# A helical minibinder on the surface of a Rab-GAP TBC domain

The surface covered by this binder was mostly helical, a patch of hydrophobic side chains bordered by charged and polar ones. It belonged to a Rab-GAP TBC domain-containing protein from Stramenopiles. The binder, 63 residues long, laid two helices and their connecting loop against it.

Target sequence: MQDIEADSYWCLTKLLDDIQVGVHPGLQRMVQRMEDLVRRCDGDLHGHIVETEQVQFVQFAFRWMNCLLMRECPLGAIVRLWDTYLCEESGFESFHVYVCAAILMTFGDQLKEMQFQDLVLFLQKLPTNEWAEDDIEPLLSRAYILQTYFADAPNHIPHK

Starting binder sequence: PSRGERLAMRAAELRRQFAVVLVRYLRDGYSSPGLLAELQRLYDAFVETYERAEEAFAEEAAQ

Co-folded model of the target and the binder:
């Protein structure tokens, strides 16, 4: 556990060094991966956001990636979330993408009923300010399921 | 560096400090009121500083 904790600390510190407020190539890649996941998992949701309402994922997801959700969730939820990130041996960047996709799909039915103005406002101010550990646990479970089905690992990539 | 860039660098440093304190808090078994208070302080400072950076960048882009 100590070796894993030290490696996780180094990985988190490295990720934070690469993710500075401003331009970071990894952040753009993470946003694109998130969009690709949502398109594959819920094409109707993706089409509603991007095609019908003309909202780009970068308009909201860049901050979700850049801040590791610190702007979206209260401290208690963040502590639980980042605790999991510290245990991820395959890298925080990959798993965080699945967490963000899971958040978006959690609100999917509501988002599909919103037009441009309400959609942008909702995505930029998620109703997550009262979230606690109990809200994070199901989110992590869903993110883990998505990672299992859609990981970049070569064993199985779902083909549709 | 621009005002937005200086604020962004400060926010990144606060986030780094938050991560360091978080690791200590987790290793202490989630039980130190002092470390939790420090996490809260750093979290609040990060959020405020990041918002100021976003505002500065938006003002610079509008010029």
């Amino acid at each position: 556990m100590q070796d894993i904790e030290a490696d996780s600390y180094w990985c988190l510190t490295k990720l934070l060094d690469d993710i500075q407020v401003g331009v970071h190539p990894g952040l753009q890649r993470m946003v694109q991966r998130m969009e690709d996941l949502v398109r594959r998992c819920d094409g109707d949701l993706h089409g509603h956001i991007v095609e019908t309402e003309q909202v780009q994922f970068v308009q909201f997801a860049f901050r979700w990636m850049n801040c590791l959700l610190m702007r979206e969730c209260p401290l208690g939820a963040i502590v639980r979330l980042w605790d999991t990130y510290l245990c991820e041996e395959s890298g925080f960047e990959s798993f965080h993408v699945y967490v963000c996709a899971a958040i978006l799909m959690t609100f999917g039915d509501q988002l599909k009923e919103m037009q441009f103005q309400d959609l942008v406002l909702f995505l930029q101010k998620l109703p997550t300010n009262e979230w606690a550990e109990d809200d994070i646990e199901p989110l992590l479970s869903r993110a883990y399921i998505l990672q299992t089905y859609f990981a970049d690992a070569p064993n199985h990539i779902p083909h549709k | 560096p621009s005002r937005g860039e200086r604020l962004a660098m400060r926010a990144a440093e606060l986030r780094r400090q938050f991560a360091v304190v978080l690791v200590r808090y987790l290793r202490d078994g989630y039980s130190s009121p002092g470390l939790l208070a420090e996490l809260q302080r750093l979290y609040d400072a990060f959020v405020e500083t990041y918002e100021r950076a976003e505002e500065a960048f938006a003002e610079e882009a509008a010029q």

Every structure and outcome here reflects how a computational model saw the interface, and none was measured in a laboratory. Each trial introduced mutations into the best binder so far, called the template, and was compared with it.

## Trial 1: p.Tyr43Met and p.Glu51Lys

Both mutations lay in the binder's second helix. Tyr43 had rested against the target's Met70, Pro74 and Leu75 and hydrogen-bonded to the backbone of Met70 and Cys73. Glu51 had only grazed target Arg71.

The pair came out ahead in the prediction and became the template. Met43 gave up the hydrogen bonds but kept the packing and also reached target Ile78, while Lys51 remained marginal. Flexible methionine may have fitted this hydrophobic patch better, although neither mutation was tested alone.

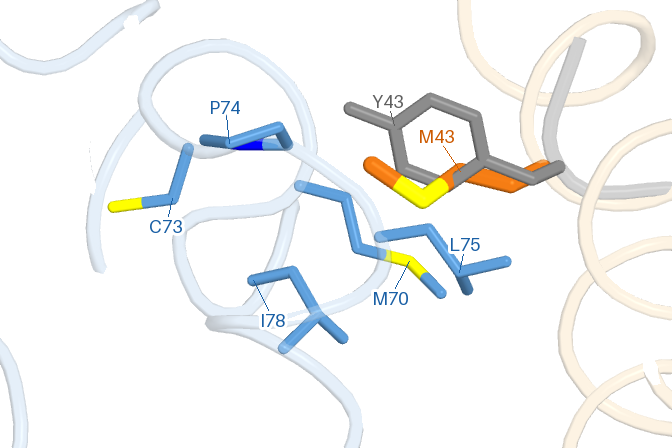
The p.Tyr43Met site with target Met70, Cys73, Pro74, Leu75 and Ile78, showing the old side chain in gray, the new one in orange and target residues in blue. Dashes in these pictures mark polar contacts in a single prediction; the discussion ignores those that don't recur across predictions.

## Trial 2: p.Glu54Ser

In the template, Glu54 of the second helix formed salt bridges with the target's Arg63 and Arg71.

Serine brought a large predicted loss, and the variant could not be placed on the target with confidence. Short and uncharged, it probably could neither reach the arginines nor offset their charge.

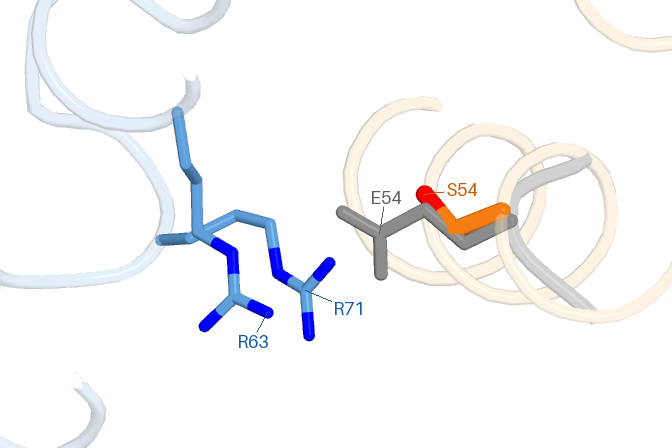
The p.Glu54Ser variant overlaid on the template's pose, beside target Arg63 and Arg71.

## Trial 3: p.Tyr50Lys

One helical turn earlier, binder Tyr50 lay against the target's Asn66, Cys67 and Arg71, with a hydrogen bond to Asn66.

The lysine variant was predicted to bind far more weakly, and no reliable arrangement of the complex emerged. The mutation removed a flat ring and put a positive charge near target arginines, and either change could have been costly.

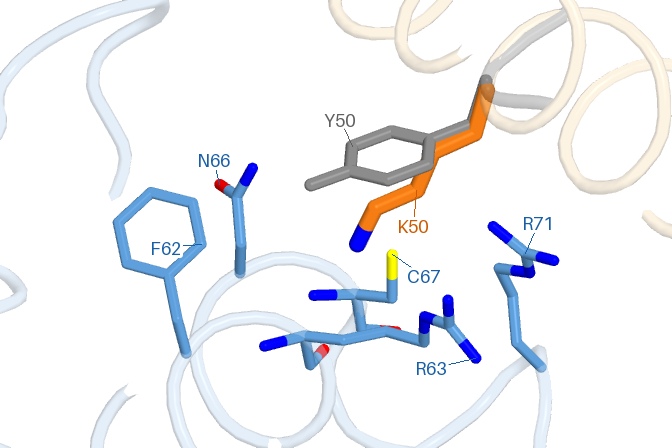
The p.Tyr50Lys variant overlaid on the template's pose, near target Arg63, Asn66, Cys67 and Arg71.

## Trial 4: p.Ala12Leu

Ala12, in the binder's first helix, made only glancing contact with target Val21.

Leucine left predicted binding essentially unchanged and was not retained. It merely brushed target Ile19 and Val21, though binder Arg15 gained packing on target Met70 and Trp82. The added hydrophobic bulk apparently found no pocket to fill.

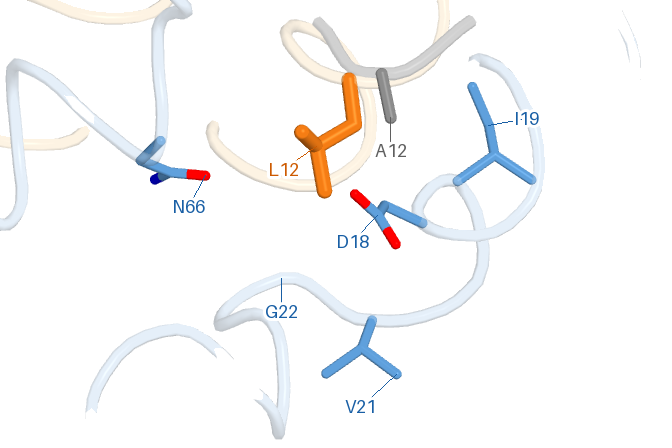
The p.Ala12Leu site near target Ile19 and Val21.

## Trial 5: p.Phe18Ser

From the first helix, Phe18 pressed its ring against the target's Met70, Leu75 and Ile78.

Serine was expected to reduce affinity sharply, and the binder's position became uncertain. A small polar side chain presumably left this hydrophobic cluster uncovered.

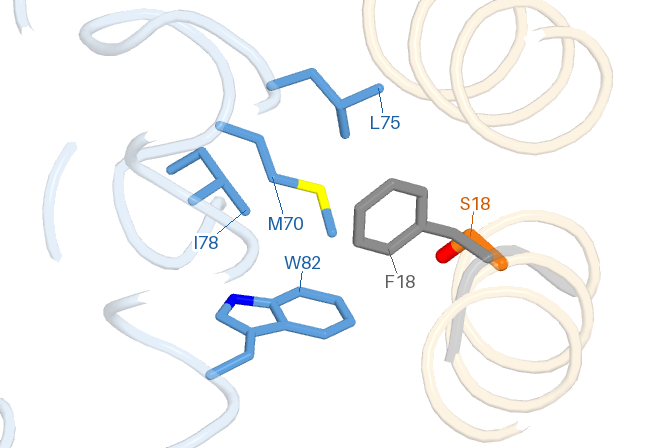
The p.Phe18Ser site among target Met70, Leu75, Ile78 and Trp82.

## Trial 6: p.Met9Phe and p.Leu39Phe

Met9 in the first helix scarcely met target Val21, whereas Leu39 in the second sat against target Leu75.

The double mutant came out far behind in the prediction, without a dependable binding mode. A rigid ring at position 39 may have crowded the interface, but its effect could not be separated from that of Phe9.

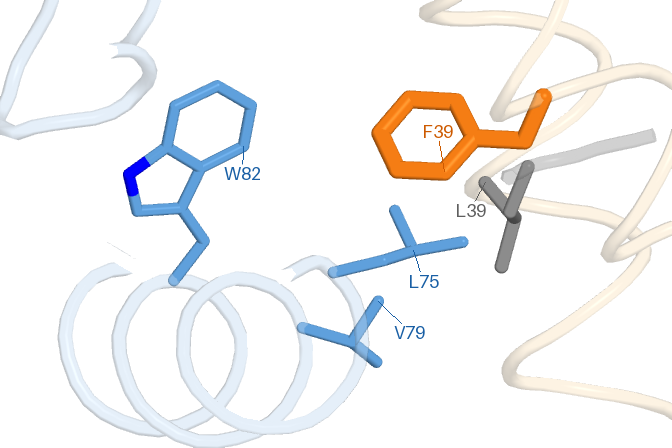
The p.Leu39Phe site with target Leu75, Val79 and Trp82.

## Trial 7: p.Met43Asn

The template's Met43 spanned the target's Met70, Pro74, Leu75 and Ile78.

Asparagine was predicted to weaken binding greatly. It retained only the Leu75 contact, and binder Tyr25 and Leu36 lost their packing on target Val79 and Leu75, respectively. The short polar amide seemed unable to cover a patch that both methionine and tyrosine had occupied.

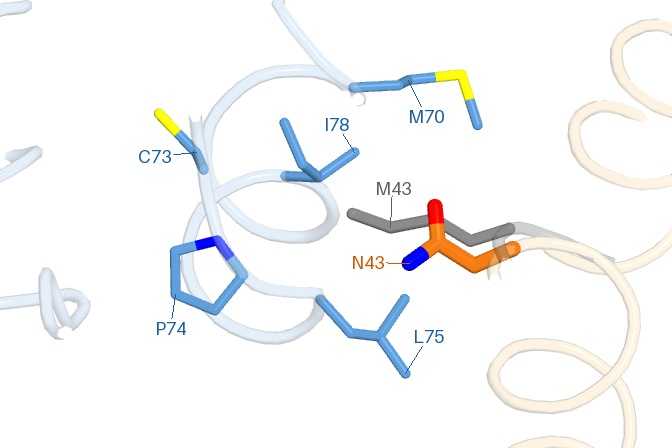
The p.Met43Asn site with target Met70, Pro74, Leu75 and Ile78.

## Trial 8: p.Phe18Ile

This mutation exchanged the binder's aromatic ring, seated on target Met70, Leu75 and Ile78, for a branched aliphatic side chain.

The result was a large predicted loss. Ile18 touched target Met70 and Trp82 but missed Leu75 and Ile78. Hydrophobicity alone appeared insufficient, and the site probably also required the reach and shape of phenylalanine.

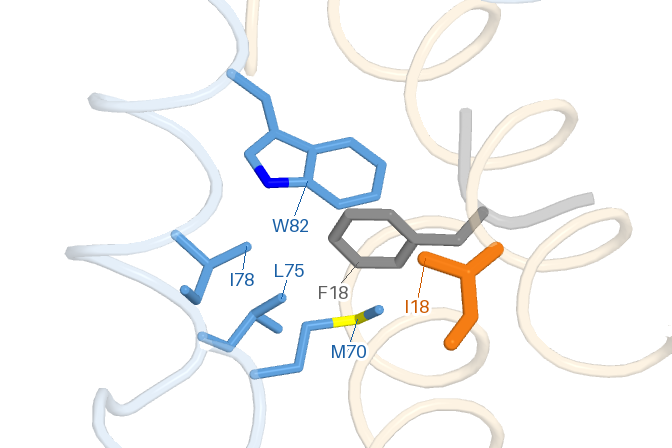
The p.Phe18Ile site among target Met70, Leu75, Ile78 and Trp82.

## Trial 9: p.Met43Ser and p.Phe46His

These neighbors on the second helix shared target Met70. Met43 also covered the target's Pro74, Leu75 and Ile78, and Phe46 touched its Cys67.

Together the mutations were expected to reduce affinity severely, and the complex had no convincing pose. Both made a hydrophobic face more polar. The asparagine result suggested that losing Met43 could have sufficed, so the effect of His46 remained unknown.

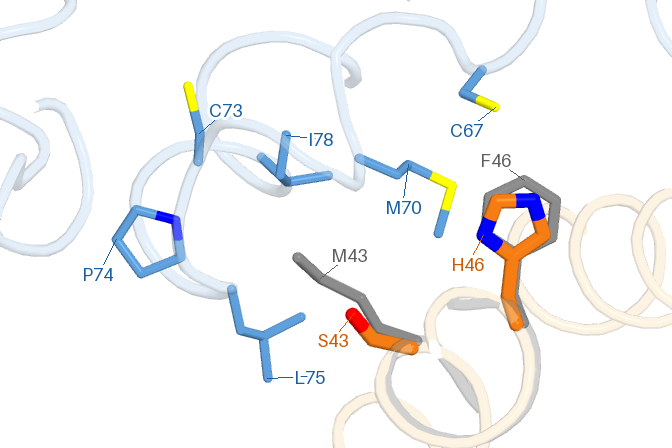
The p.Met43Ser and p.Phe46His sites with target Cys67, Met70, Pro74, Leu75 and Ile78.

## Trial 10: p.Tyr30Arg

Tyr30, in the loop between the binder's helices, made a hydrogen bond to target Asp83.

The arginine variant was predicted to bind more tightly and became the template. Arg30 formed a salt bridge with a different target residue, Glu133, and binder Arg15 gained contact with target Trp82. A long, positively charged side chain probably suited this acidic edge of the site.

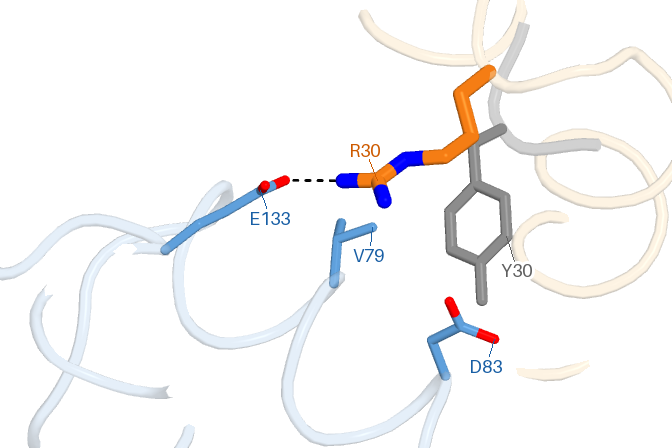
The p.Tyr30Arg site with target Val79, Asp83 and Glu133.

## Trial 11: p.Phe18Tyr

In the current template, Phe18 contacted the target's Met70, Leu75, Ile78 and Trp82. Tyrosine added just a hydroxyl group to its ring.

The variant came out far behind in the prediction. Tyr18 kept the other partners but lost Ile78, as did binder Met43, and binder Arg15 parted from Trp82. The hydroxyl may have disturbed a snug nonpolar site that had also disfavored smaller side chains.

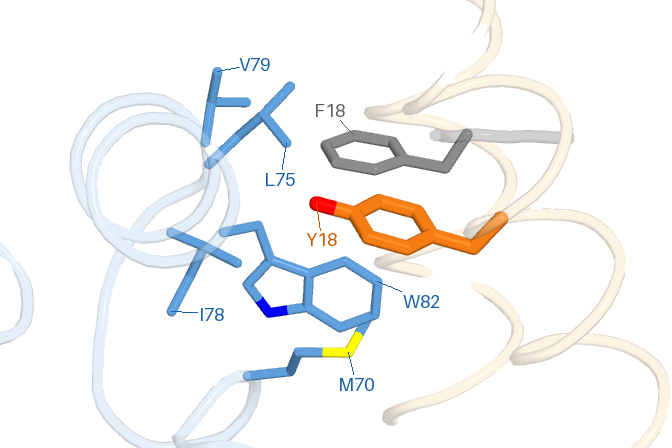
The p.Phe18Tyr site among target Met70, Leu75, Ile78, Val79 and Trp82.

## Trial 12: p.Leu26Arg

Near the end of the first helix, binder Leu26 leaned against target Asp83.

Arginine was predicted to weaken binding, even though it preserved that contact and added a salt bridge to Asp83. The contacts did not explain the loss. One possibility was that the ion pair failed to repay the cost of stripping water from its charges.

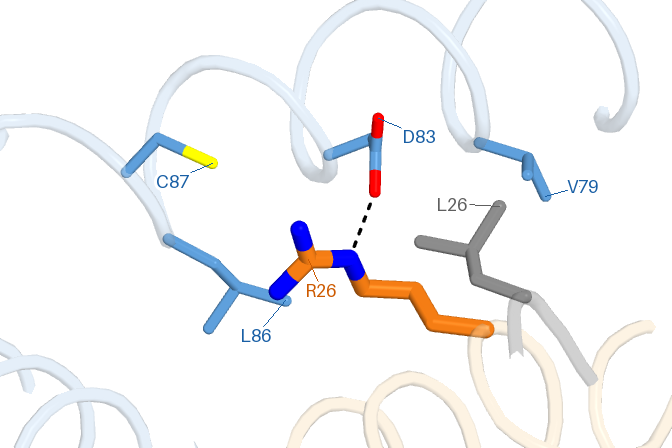
The p.Leu26Arg site with target Val79, Asp83 and Leu86.

## Trial 13: p.Arg15Ile

Arg15 of the first helix lay against target Trp82 and hydrogen-bonded to the backbone of target Asn66.

Predicted affinity stayed about level, and the template was kept. Ile15 lacked the hydrogen bond but nestled against the target's Leu16, Met70 and Trp82. Elsewhere, binder Tyr50 gained contact with target Val21, and binder Glu54 lost its bridge to target Arg63. New packing may have balanced the lost polar interactions.

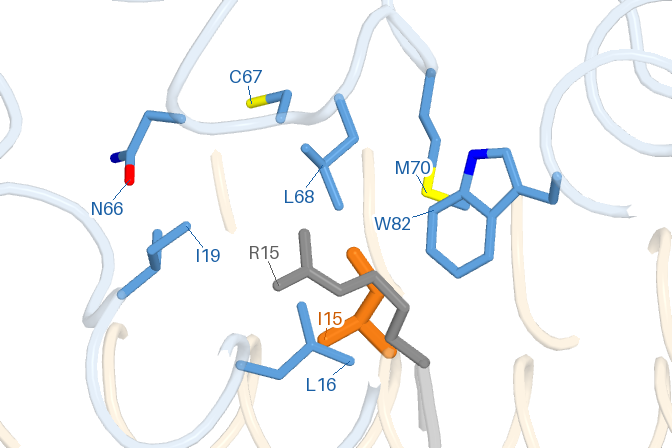
The p.Arg15Ile site with target Leu16, Asn66, Met70 and Trp82.

## Trial 14: p.Glu54Trp

A large aromatic side chain replaced the binder glutamate that paired with the target's Arg63 and Arg71.

This was a predicted loss. The binder shifted on the target, and Trp54 made only a faint contact with target Leu12. Although tryptophan can stack against arginine, here it apparently offered no substitute for the salt bridges.

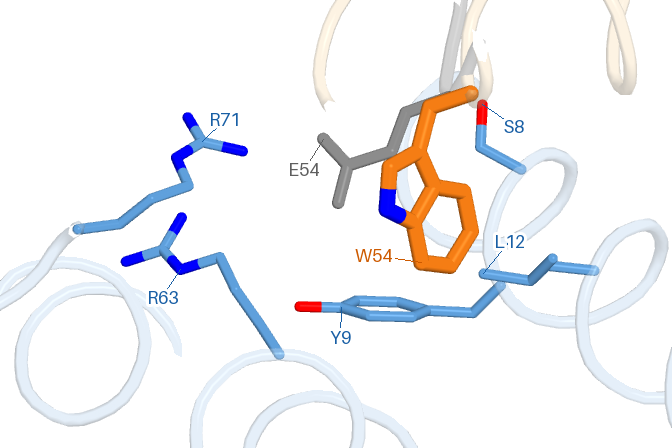
The p.Glu54Trp site, with target Tyr9, Leu12, Arg63 and Arg71.

## Trial 15: p.Glu54Val

The same glutamate, bridged to target Arg63 and Arg71, was changed to a compact hydrophobic residue.

Valine was expected to reduce affinity, and it found no consistent partner on the target. Serine, tryptophan and valine differed widely but all lacked a negative charge, the likeliest common cause of their losses. Why serine had fared worst was unclear.

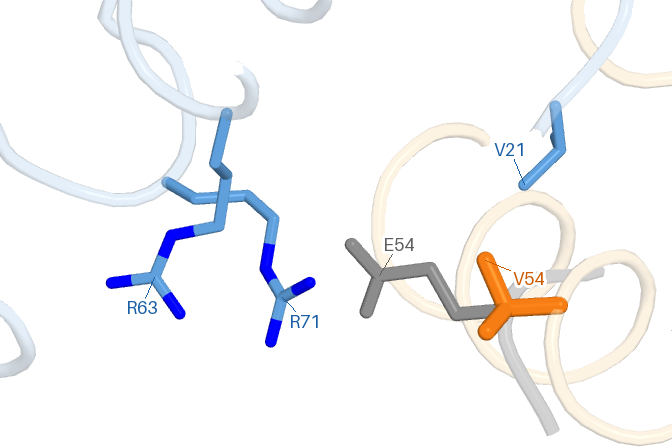
The p.Glu54Val site with target Val21, Arg63 and Arg71.

## Trial 16: p.Arg16Lys

Arg16, in the first helix, had no persistent contact with the target in this template.

Lysine made no appreciable difference to the prediction and was not carried forward. It met target Asp17 in a salt bridge, and binder Arg15 gained a hydrogen bond to the backbone of target Leu16. Arg16 had formed the same bridge in the starting design, so the pairing was probably intermittent and of modest value.

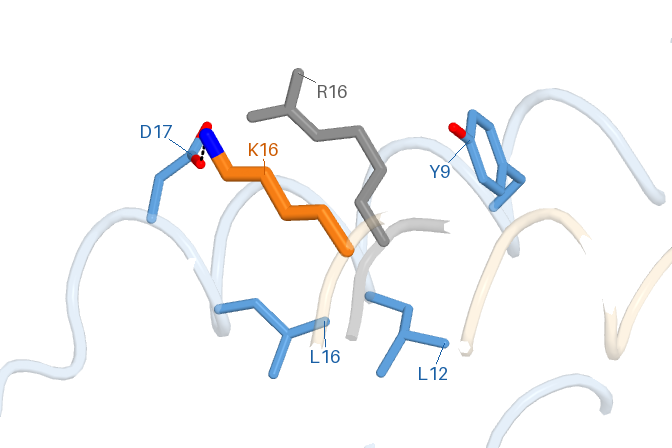
The p.Arg16Lys site with target Leu16 and Asp17.

## Trial 17: p.Ala19Asn and p.Leu22Phe

Both positions belonged to the first helix, where Ala19 touched target Leu12 and Leu22 rested on target Val79 and Trp82.

The pair finished roughly even with the template in the prediction and was set aside. Phe22 extended its packing to target Leu86, while Asn19 left Leu12 and only skimmed Trp82. Among other changes, binder Phe18 lost target Ile78. Gains and losses may have canceled, but the individual effects were unresolved.

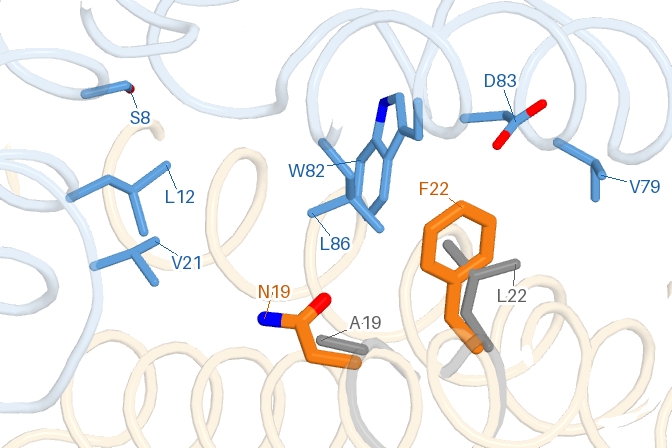
The p.Ala19Asn and p.Leu22Phe sites with target Leu12, Val79, Trp82 and Leu86.

## Trial 18: p.Arg30Tyr and p.Leu36Ala

The loop's Arg30, paired with target Glu133, reverted to tyrosine. In the second helix, Leu36, which touched target Leu75, was shortened to alanine.

The combination was predicted to bind more weakly. Tyr30 regained its hydrogen bond to target Asp83 and lay against target Val79, while Ala36 hardly reached Leu75. Giving up the Glu133 bridge probably contributed, in line with trial 10, though the smaller residue at position 36 may also have mattered.

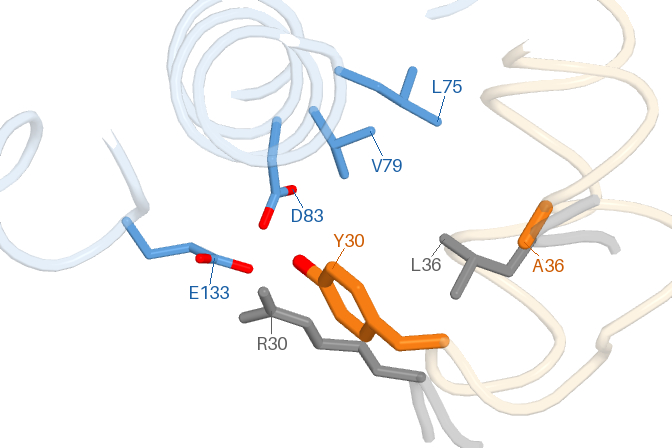
The p.Arg30Tyr and p.Leu36Ala sites with target Leu75, Val79, Asp83 and Glu133.

## Trial 19: p.Tyr50His

Binder Tyr50 still covered the target's Asn66, Cys67 and Arg71 and hydrogen-bonded to Asn66.

Histidine was expected to enhance affinity and was adopted. His50 left Asn66, stayed against Cys67 and Arg71, and formed a hydrogen bond with Arg71. The first helix also gained contacts with the target's Tyr9, Asp17 and Gln20, while binder Leu36 lost target Leu75. Unlike lysine, histidine kept a flat ring and is usually uncharged, which probably let it accept a hydrogen bond from the arginine.

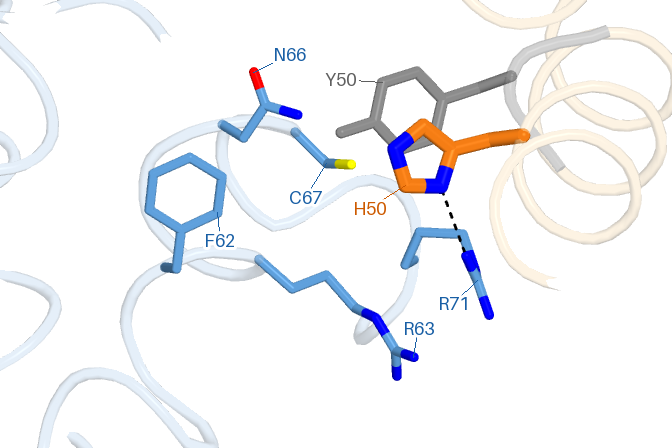
The p.Tyr50His site with target Arg63, Asn66, Cys67 and Arg71.

## The resulting design

The best design was that of trial 19, which carried p.Tyr30Arg, p.Tyr43Met, p.Tyr50His and p.Glu51Lys. It came out far ahead of the starting binder in the prediction, and its interface was modeled with confidence.

Final binder sequence: PSRGERLAMRAAELRRQFAVVLVRYLRDGRSSPGLLAELQRLMDAFVETHKRAEEAFAEEAAQ

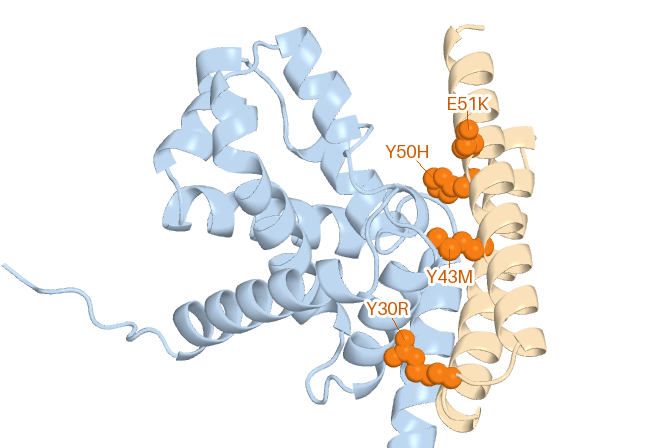
The whole final complex, with the target in pale blue, the binder in pale orange and side chains that differ from the start as orange spheres.

## What this target wanted from a binder

At the center, the predictions favored close nonpolar packing on the target's Met70, Leu75, Ile78 and Trp82. Binder position 18 called for phenylalanine, with serine, isoleucine and even tyrosine all bringing large predicted losses. Position 43 favored a long hydrophobic side chain such as methionine over a short polar one. Binder Leu39 and Phe46 completed this face, although they were changed only alongside other mutations.

Around that center, the predictions favored complementary polar groups: glutamate at binder position 54 for target Arg63 and Arg71, histidine at 50 for target Arg71, and arginine at 30 for target Glu133. They disfavored removing the negative charge at 54, placing lysine at 50 and replacing Leu26 with arginine. Binder positions 12, 15 and 16 tolerated the substitutions tried, but extra contacts there brought no predicted gain.